# Substitutions in a minibinder against a bacterial replication protein

The target is a bacterial replication protein.

Target sequence: MTGGFPELLAHPGVDEVCELQARFGIMAFHGGNLERTTDVIAGEVAARTGASLYAVIQHAPLREHVPSITIRPEHSASLREFFEHVHTVIAVHGYGRETQFWNVLLGGRNRQLAGHLAGHLRAALPDAFGVVDDLDEIPRGLRGLHEDNPVNLPSNTGVQLELPPTIRWNKEARNWSDHEGTPRAPQVDTLIDALVGAVDTWPDR

Starting binder: QEFDFSALDDFDSFEELKFRATEFFLDMEHDDDEGNSEVLRILSSVKDYEEIKKAIRSDPIFNRLMLLYVNFNKKP

Computed backbone of the complex, before any changes:
Amino acid sequence: MTGGFPELLAHPGVDEVCELQARFGIMAFHGGNLERTTDVIAGEVAARTGASLYAVIQHAPLREHVPSITIRPEHSASLREFFEHVHTVIAVHGYGRETQFWNVLLGGRNRQLAGHLAGHLRAALPDAFGVVDDLDEIPRGLRGLHEDNPVNLPSNTGVQLELPPTIRWNKEARNWSDHEGTPRAPQVDTLIDALVGAVDTWPDR
Amino acid sequence: QEFDFSALDDFDSFEELKFRATEFFLDMEHDDDEGNSEVLRILSSVKDYEEIKKAIRSDPIFNRLMLLYVNFNKKP
Repeated sequence: MTGGFPELLAHPGVDEVCELQARFGIMAFHGGNLERTTDVIAGEVAARTGASLYAVIQHAPLREHVPSITIRPEHSASLREFFEHVHTVIAVHGYGRETQFWNVLLGGRNRQLAGHLAGHLRAALPDAFGVVDDLDEIPRGLRGLHEDNPVNLPSNTGVQLELPPTIRWNKEARNWSDHEGTPRAPQVDTLIDALVGAVDTWPDR
Repeated sequence: QEFDFSALDDFDSFEELKFRATEFFLDMEHDDDEGNSEVLRILSSVKDYEEIKKAIRSDPIFNRLMLLYVNFNKKP
């Protein structure tokens, strides 16, 4: 068991990625083998929009969970530089709940960005998917409102994007999109395209 | 909802069913509000279709989450 984020980053099965570009940032703290597909989504949105990227990628068989609220900028020079650089962020996460099985959840303290993202996602995603940006409708543990949550550390705070299994799982392959050679499910491409459109049209990116 | 055991026939083998279901629930283990750890514990212990069916009959959490999984992964 790791003793926290600094110890996780020292593990040989972990890649820390930091690419400073625009003041808008995309993050995935639980990428790779933990919340599968999330780092791929974050990386592609960042690459296509020019947003900065911060990602922590755990390679199989590693599956170490470090809770977001325990991650501090001081734990990594790269992470400190990232937070000194960006003003607004999207944190990409995966979750799995029976009662929210088809829902994309938009937490975090930046409610204007959450509404902006919700509009783009609702326009793009198939009708089977719900998009939830009303905090009262988001399970308390997934709201991303804690002041120590990295999503809220930038000056404009950000959105915690929680992606259900129905987005990330490839039903034909019966495996996670883009995980260890698994083909990407079409709805992942739809999600990425919508996020790119939202970031590209955000006025202070 | 009553679990339809014929849904298990949609998988090529017990080993394929066990492996793929395990991969599905592993992603969500750290968020245990829905009993994902209980499902993984049971999946790790079952050795054949009879044991998985017994677990489905006796454990309400395993029943519900496996039903969710098999219905989501049902072939047309």

None of these binders has been made or assayed, so all structures and binding effects are computed predictions.

## Phe11 to Glu and His30 to Gln

How do these two binder loop substitutions compare with the starting design?

Result: The calculation disfavors the pair. Glu11 still rests against target Arg174 and adds a salt bridge. However, His30 lay against target Glu35 and His65, hydrogen bonding to the former, and Gln30 only grazes the surface. That loss may outweigh the new bridge. The starting design remains the current lead.

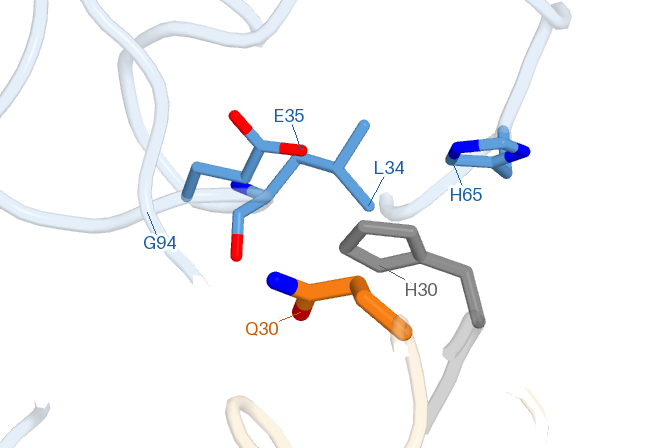
His30 to Gln near target Glu35 and His65, with the old side chain gray, the new one orange and target residues blue. Dashes in these pictures mark polar contacts in a single prediction; the description keeps to bonds found in a majority of the models.

## Met28 to Val and Phe72 to Glu

What follows from changing helices 2 and 5 together?

Result: Predicted affinity falls. Phe72 lies against target Phe101, Trp102, Thr166, Trp169 and Lys171, whereas Glu72 reaches only Trp102. Val28 trades target Pro165 for Glu98 and Phe101. The binder shifts, drawing its Phe24 off target Pro165 and Trp176. Either substitution could be responsible.

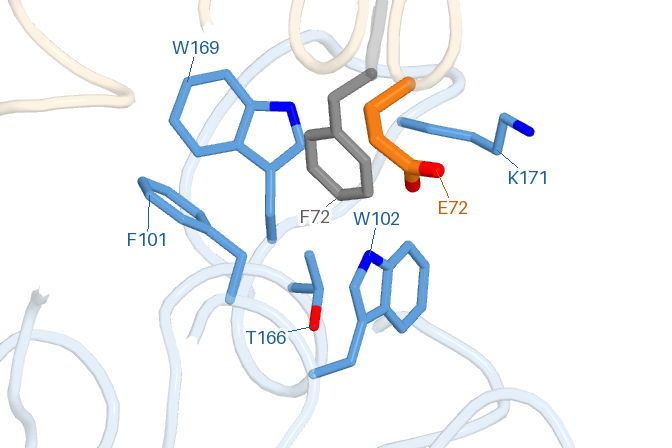
Phe72 to Glu beside target Phe101, Trp102 and Trp169.

## Phe72 to Asp and Lys75 to Tyr

How does this pair near the binder's C-terminus fare?

Result: It scores far below the current lead. Asp72 replaces the ring's packing with just a backbone hydrogen bond to target Lys171. Tyr75 leaves target Arg174, which also loses its salt bridge with binder Asp10. A small carboxylate probably suits the aromatic patch poorly, though Tyr75 may share the blame.

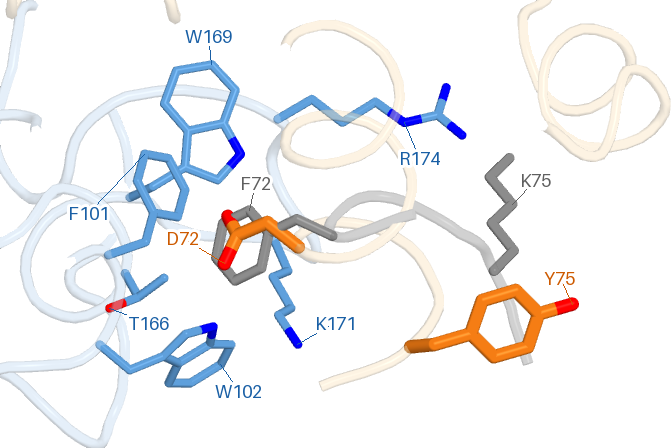
Phe72 to Asp and Lys75 to Tyr, with target Trp169, Lys171 and Arg174.

## Phe24 to Arg

Can arginine replace this helix 2 phenylalanine?

Result: The calculation strongly disfavors it. Phe24 nestles among target Phe101, Pro165, Trp169 and Trp176, and with arginine no reliable binding arrangement emerges. Burying a charge among these rings is probably costly.

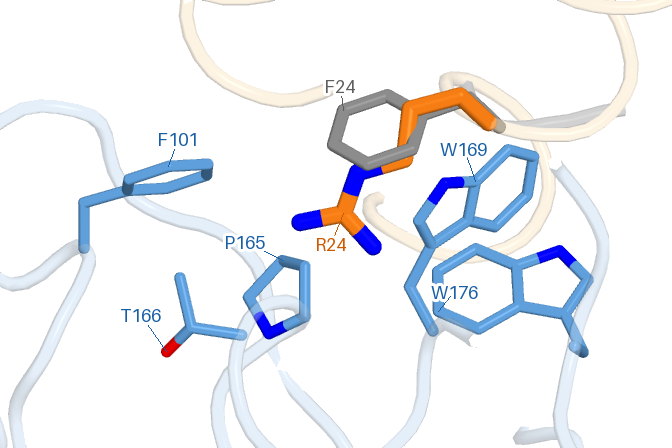
Phe24 to Arg, overlaid on the earlier pose, among target Phe101, Pro165, Trp169 and Trp176.

## Glu34 to Asp

What does shortening this binder loop acid do?

Result: Predicted affinity rises, and the candidate becomes the current lead. Glu34 merely sat near the like charge of target Glu98. Asp34 remains near it, but touches target Arg97 and Glu98 and hydrogen bonds to the latter's backbone. The shorter chain seems better placed for that bond. Binder Asp31 also settles against Arg97, while binder His30 loses its hydrogen bond to target Glu35.

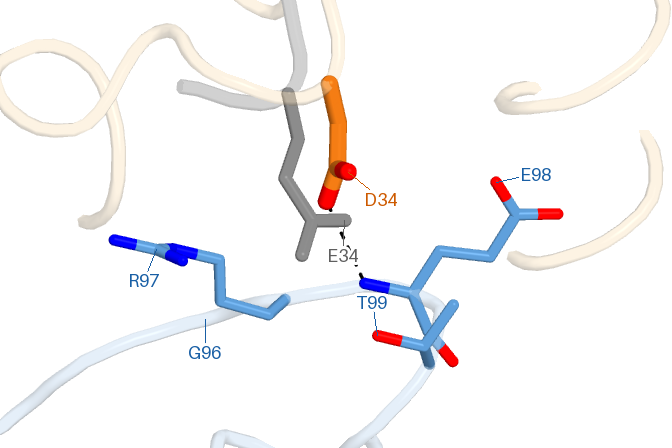
Glu34 to Asp beside target Arg97 and Glu98.

## Asp31 to Gln

Does a neutral amide in this loop make a difference?

Result: The substitution is predicted to be neutral and is not kept. Asp31's salt bridge with target Arg97 gives way to hydrogen bonds with target Glu35 and the Gly94 backbone, plus packing against target Tyr95. The exchange appears roughly even.

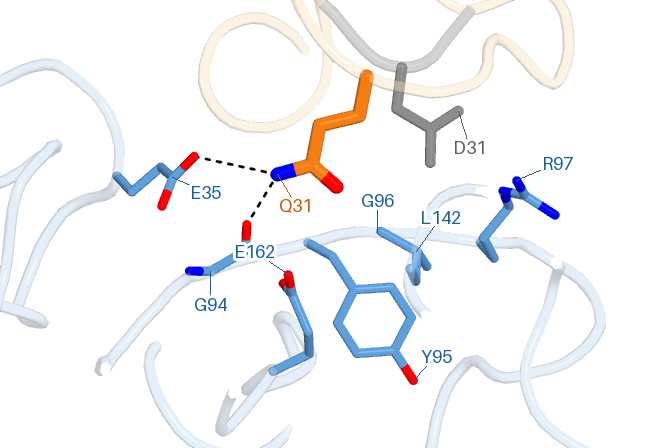
Asp31 to Gln, with target Glu35, Gly94, Tyr95 and Arg97.

## Glu29 to Asp and Phe72 to Met

What happens with a shorter loop acid and a flexible helix 5 side chain?

Result: The modelled interface deteriorates. Asp29 loses the salt bridge Glu29 made with target Arg63. Met72 retains target Phe101, Thr166 and Trp169 but misses Trp102 and Lys171. Both losses are plausible causes.

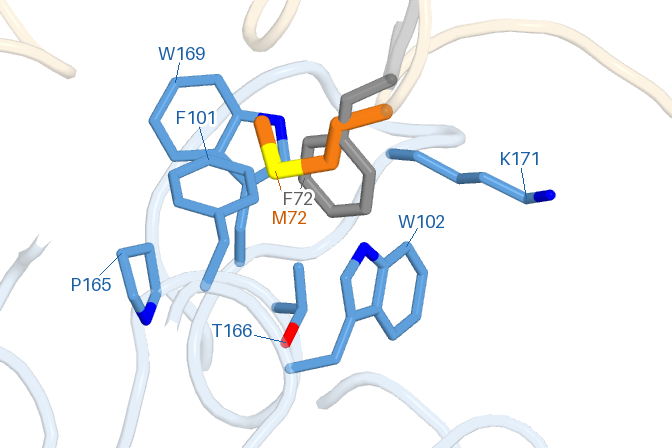
Phe72 to Met among target Phe101, Trp102, Trp169 and Lys171.

## Asp34 to His

How does histidine perform at this loop position?

Result: The candidate scores below the current lead. His34 makes no lasting contact, forfeiting the hydrogen bond to target Glu98, and binder Asp31 loses its salt bridge with target Arg97. Removing the like charge apparently does not compensate.

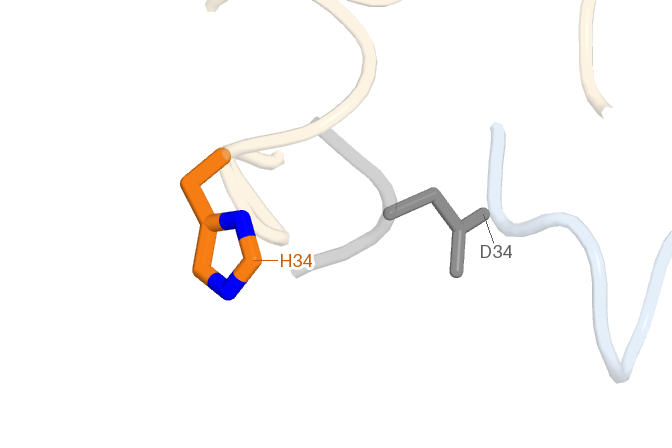
Asp34 to His, with the old binder overlaid on the new pose and no target residue near enough to draw.

## Arg20 to Gln and Asp33 to Val

What comes of removing a charge from both helix 2 and the following loop?

Result: The calculation favors this candidate, which becomes the current lead and retains Asp34. Gln20 stays against target Arg174 but leaves Asn175. Val33 stays against target Arg97 without the former salt bridge. These losses do not explain the gain. Relief of repulsion between binder Arg20 and target Arg174 is possible, but neither substitution is tried alone.

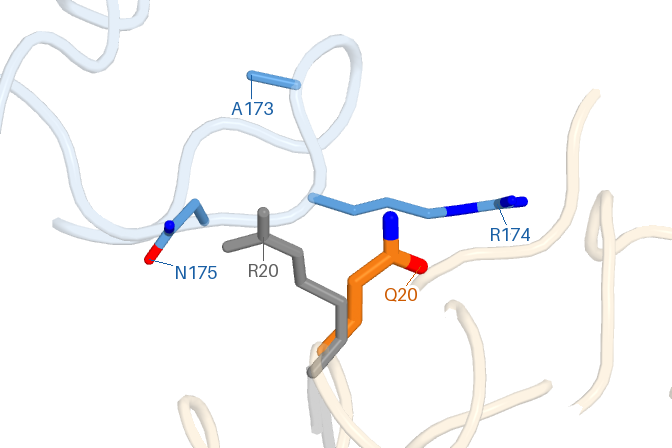
Arg20 to Gln beside target Arg174 and Asn175.

## Glu23 to Asp

What is the effect of a shorter acid on helix 2?

Result: It is predicted to be deleterious. Asp23 keeps the salt bridge with target Arg36 and the backbone hydrogen bond with target Trp176, but loses the backbone hydrogen bond with Arg36. Binder Glu29 also parts from target Arg63. Glutamate's reach seems to matter as well as its charge.

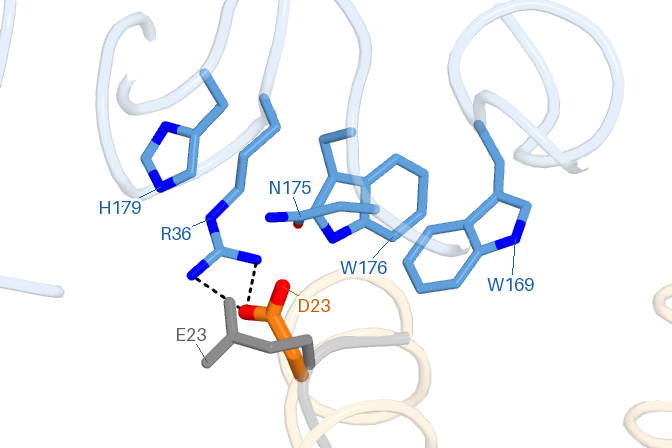
Glu23 to Asp near target Arg36 and Trp176.

## Leu26 to Phe and His30 to Phe

How do phenylalanines at the end of helix 2 and in the next loop fare?

Result: Predicted affinity drops. Like leucine, Phe26 lies against target Arg63 and makes a backbone hydrogen bond with it. Phe30 keeps target His65 and adds Leu34 and Arg63. The contacts offer no clear explanation for the decline.

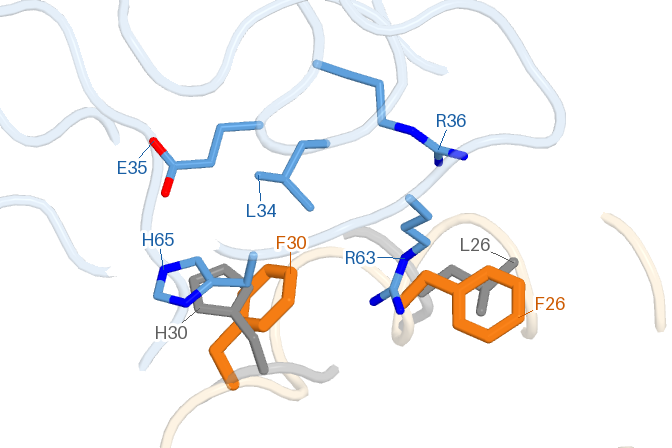
Leu26 to Phe and His30 to Phe, with target Leu34, Arg63 and His65.

## Asp27 to Tyr

What happens when this helix 2 acid becomes aromatic?

Result: The modelled interface deteriorates. Asp27 forms a salt bridge with target Arg168, hydrogen bonds to the target's Arg36 backbone and touches its Trp176. Tyr27 spreads across target Asn33, Arg36, Arg63 and Trp176 and hydrogen bonds to Arg36, but the salt bridge disappears, as does that between binder Glu29 and target Arg63. Charge pairing appears more valuable here than bulk.

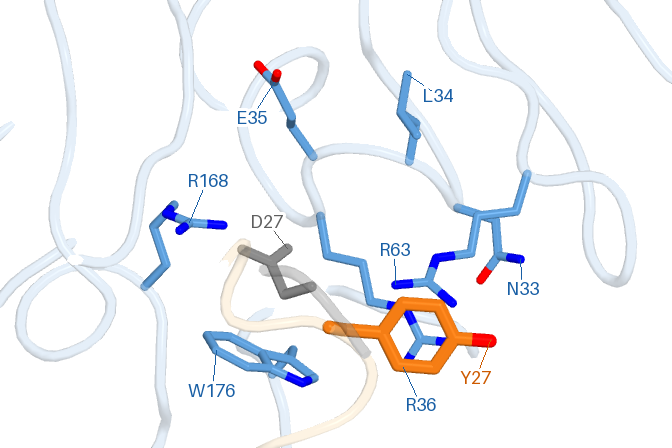
Asp27 to Tyr among target Arg36, Arg63, Arg168 and Trp176.

## Phe24 to Ile

Can a branched hydrophobic residue stand in for this ring?

Result: Predicted affinity falls sharply. Ile24 still touches target Phe101, Trp169 and Trp176 but misses Pro165, and binder Glu23 and Asp27 lose hydrogen bonds with target Arg36. Together with the arginine candidate, this suggests the pocket needs phenylalanine's size and flat shape as well as its nonpolar character.

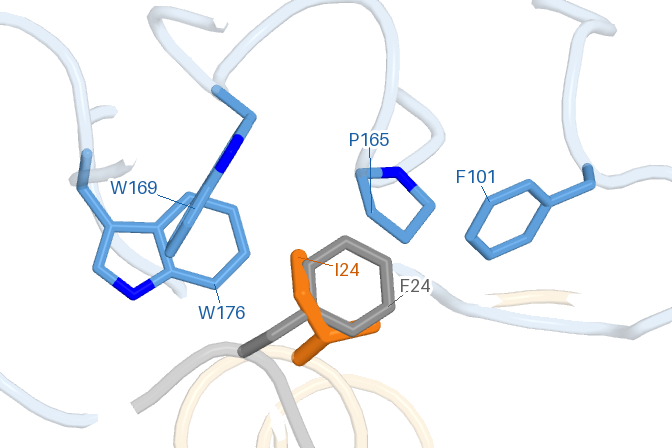
Phe24 to Ile among target Phe101, Pro165, Trp169 and Trp176.

## Glu29 to Asp and Arg64 to Gln

How does the shorter loop acid fare alongside an amide on helix 5?

Result: The pair scores below the current lead. Asp29 swaps its salt bridge from target Arg63 to Arg97 and forms a backbone hydrogen bond with target Gly96. Gln64 offers target Glu98 a hydrogen bond where Arg64 offered a salt bridge. Either change could account for the drop.

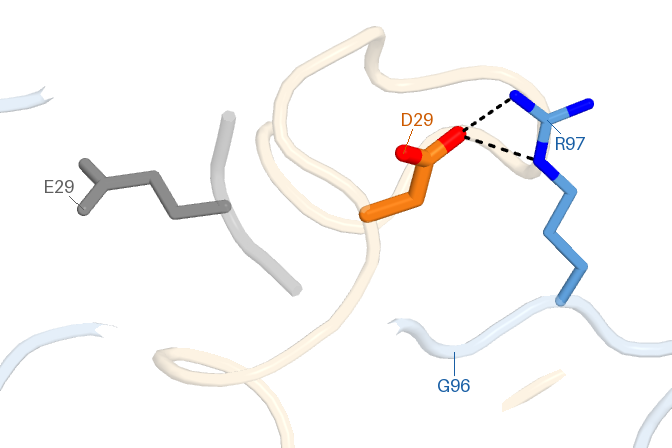
Glu29 to Asp near target Gly96 and Arg97, with the old binder overlaid on the new pose.

## Asp34 to Ser

What does a small, uncharged polar residue do in this loop?

Result: The calculation disfavors it. Ser34 has no persistent target contact. Of the residues tried here, only aspartate hydrogen bonds to the backbone of target Glu98, which probably explains its advantage.

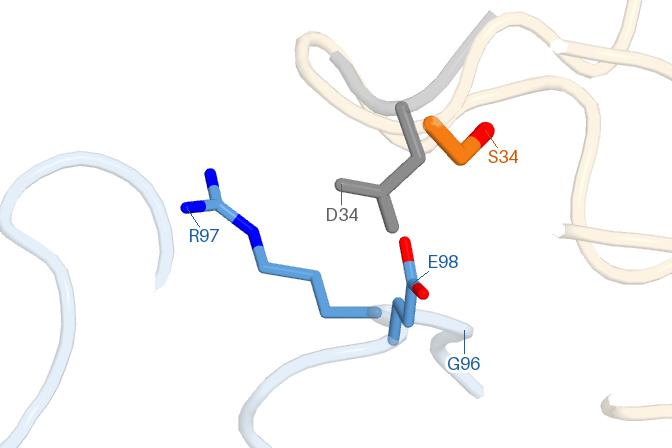
Asp34 to Ser near target Arg97 and Glu98.

## Phe11 to Ile

How does isoleucine compare with this loop's phenylalanine?

Result: The substitution is predicted to be deleterious. Phe11 lies against target Arg174, which Ile11 hardly reaches. An aromatic face is likely a better partner for arginine's flat, charged end.

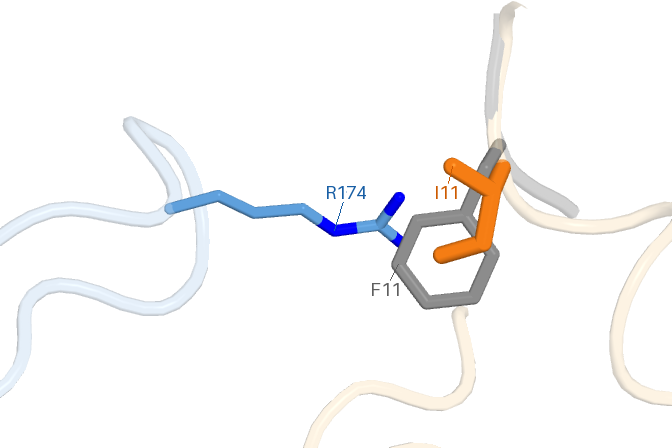
Phe11 to Ile beside target Arg174.

## The resulting design and the target's preferences

The best candidate carries Arg20 to Gln, Asp33 to Val and Glu34 to Asp. It scores above the starting design, and its interface is predicted with confidence.

Final binder: QEFDFSALDDFDSFEELKFQATEFFLDMEHDDVDGNSEVLRILSSVKDYEEIKKAIRSDPIFNRLMLLYVNFNKKP

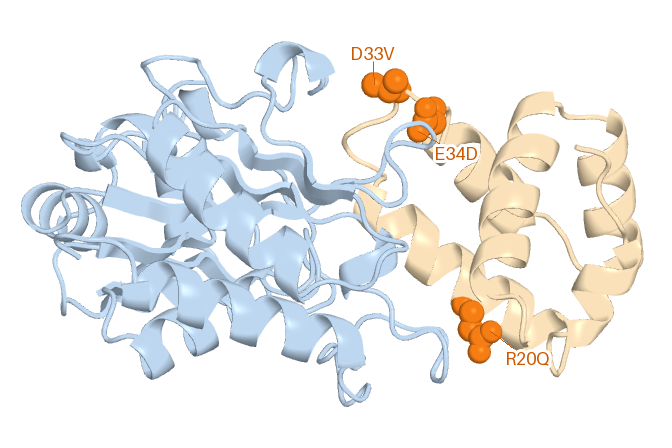
The whole complex, with the target pale blue, the binder pale orange and the substituted side chains as orange spheres.

The predictions favor aromatic anchors surrounded by well-placed polar groups. Binder Phe24 fills the pocket formed by target Phe101, Pro165, Trp169 and Trp176. Binder Phe72 covers the adjoining aromatic patch, although its replacements all come paired with other substitutions. Binder Phe11 is preferred against target Arg174.

For the binder's acids, length matters in the calculation: glutamate at 23 for target Arg36, and aspartate at 34 for the target's Glu98 backbone. An acid at 27 pairs with target Arg168. Binder Gln20 and Val33 are favored as a pair, and position 31 accepts aspartate or glutamine.

The predictions argue most strongly against a charged or smaller branched residue at binder position 24. They also discourage acids at 72, on less direct evidence, and trading Asp27's salt bridge for bulk.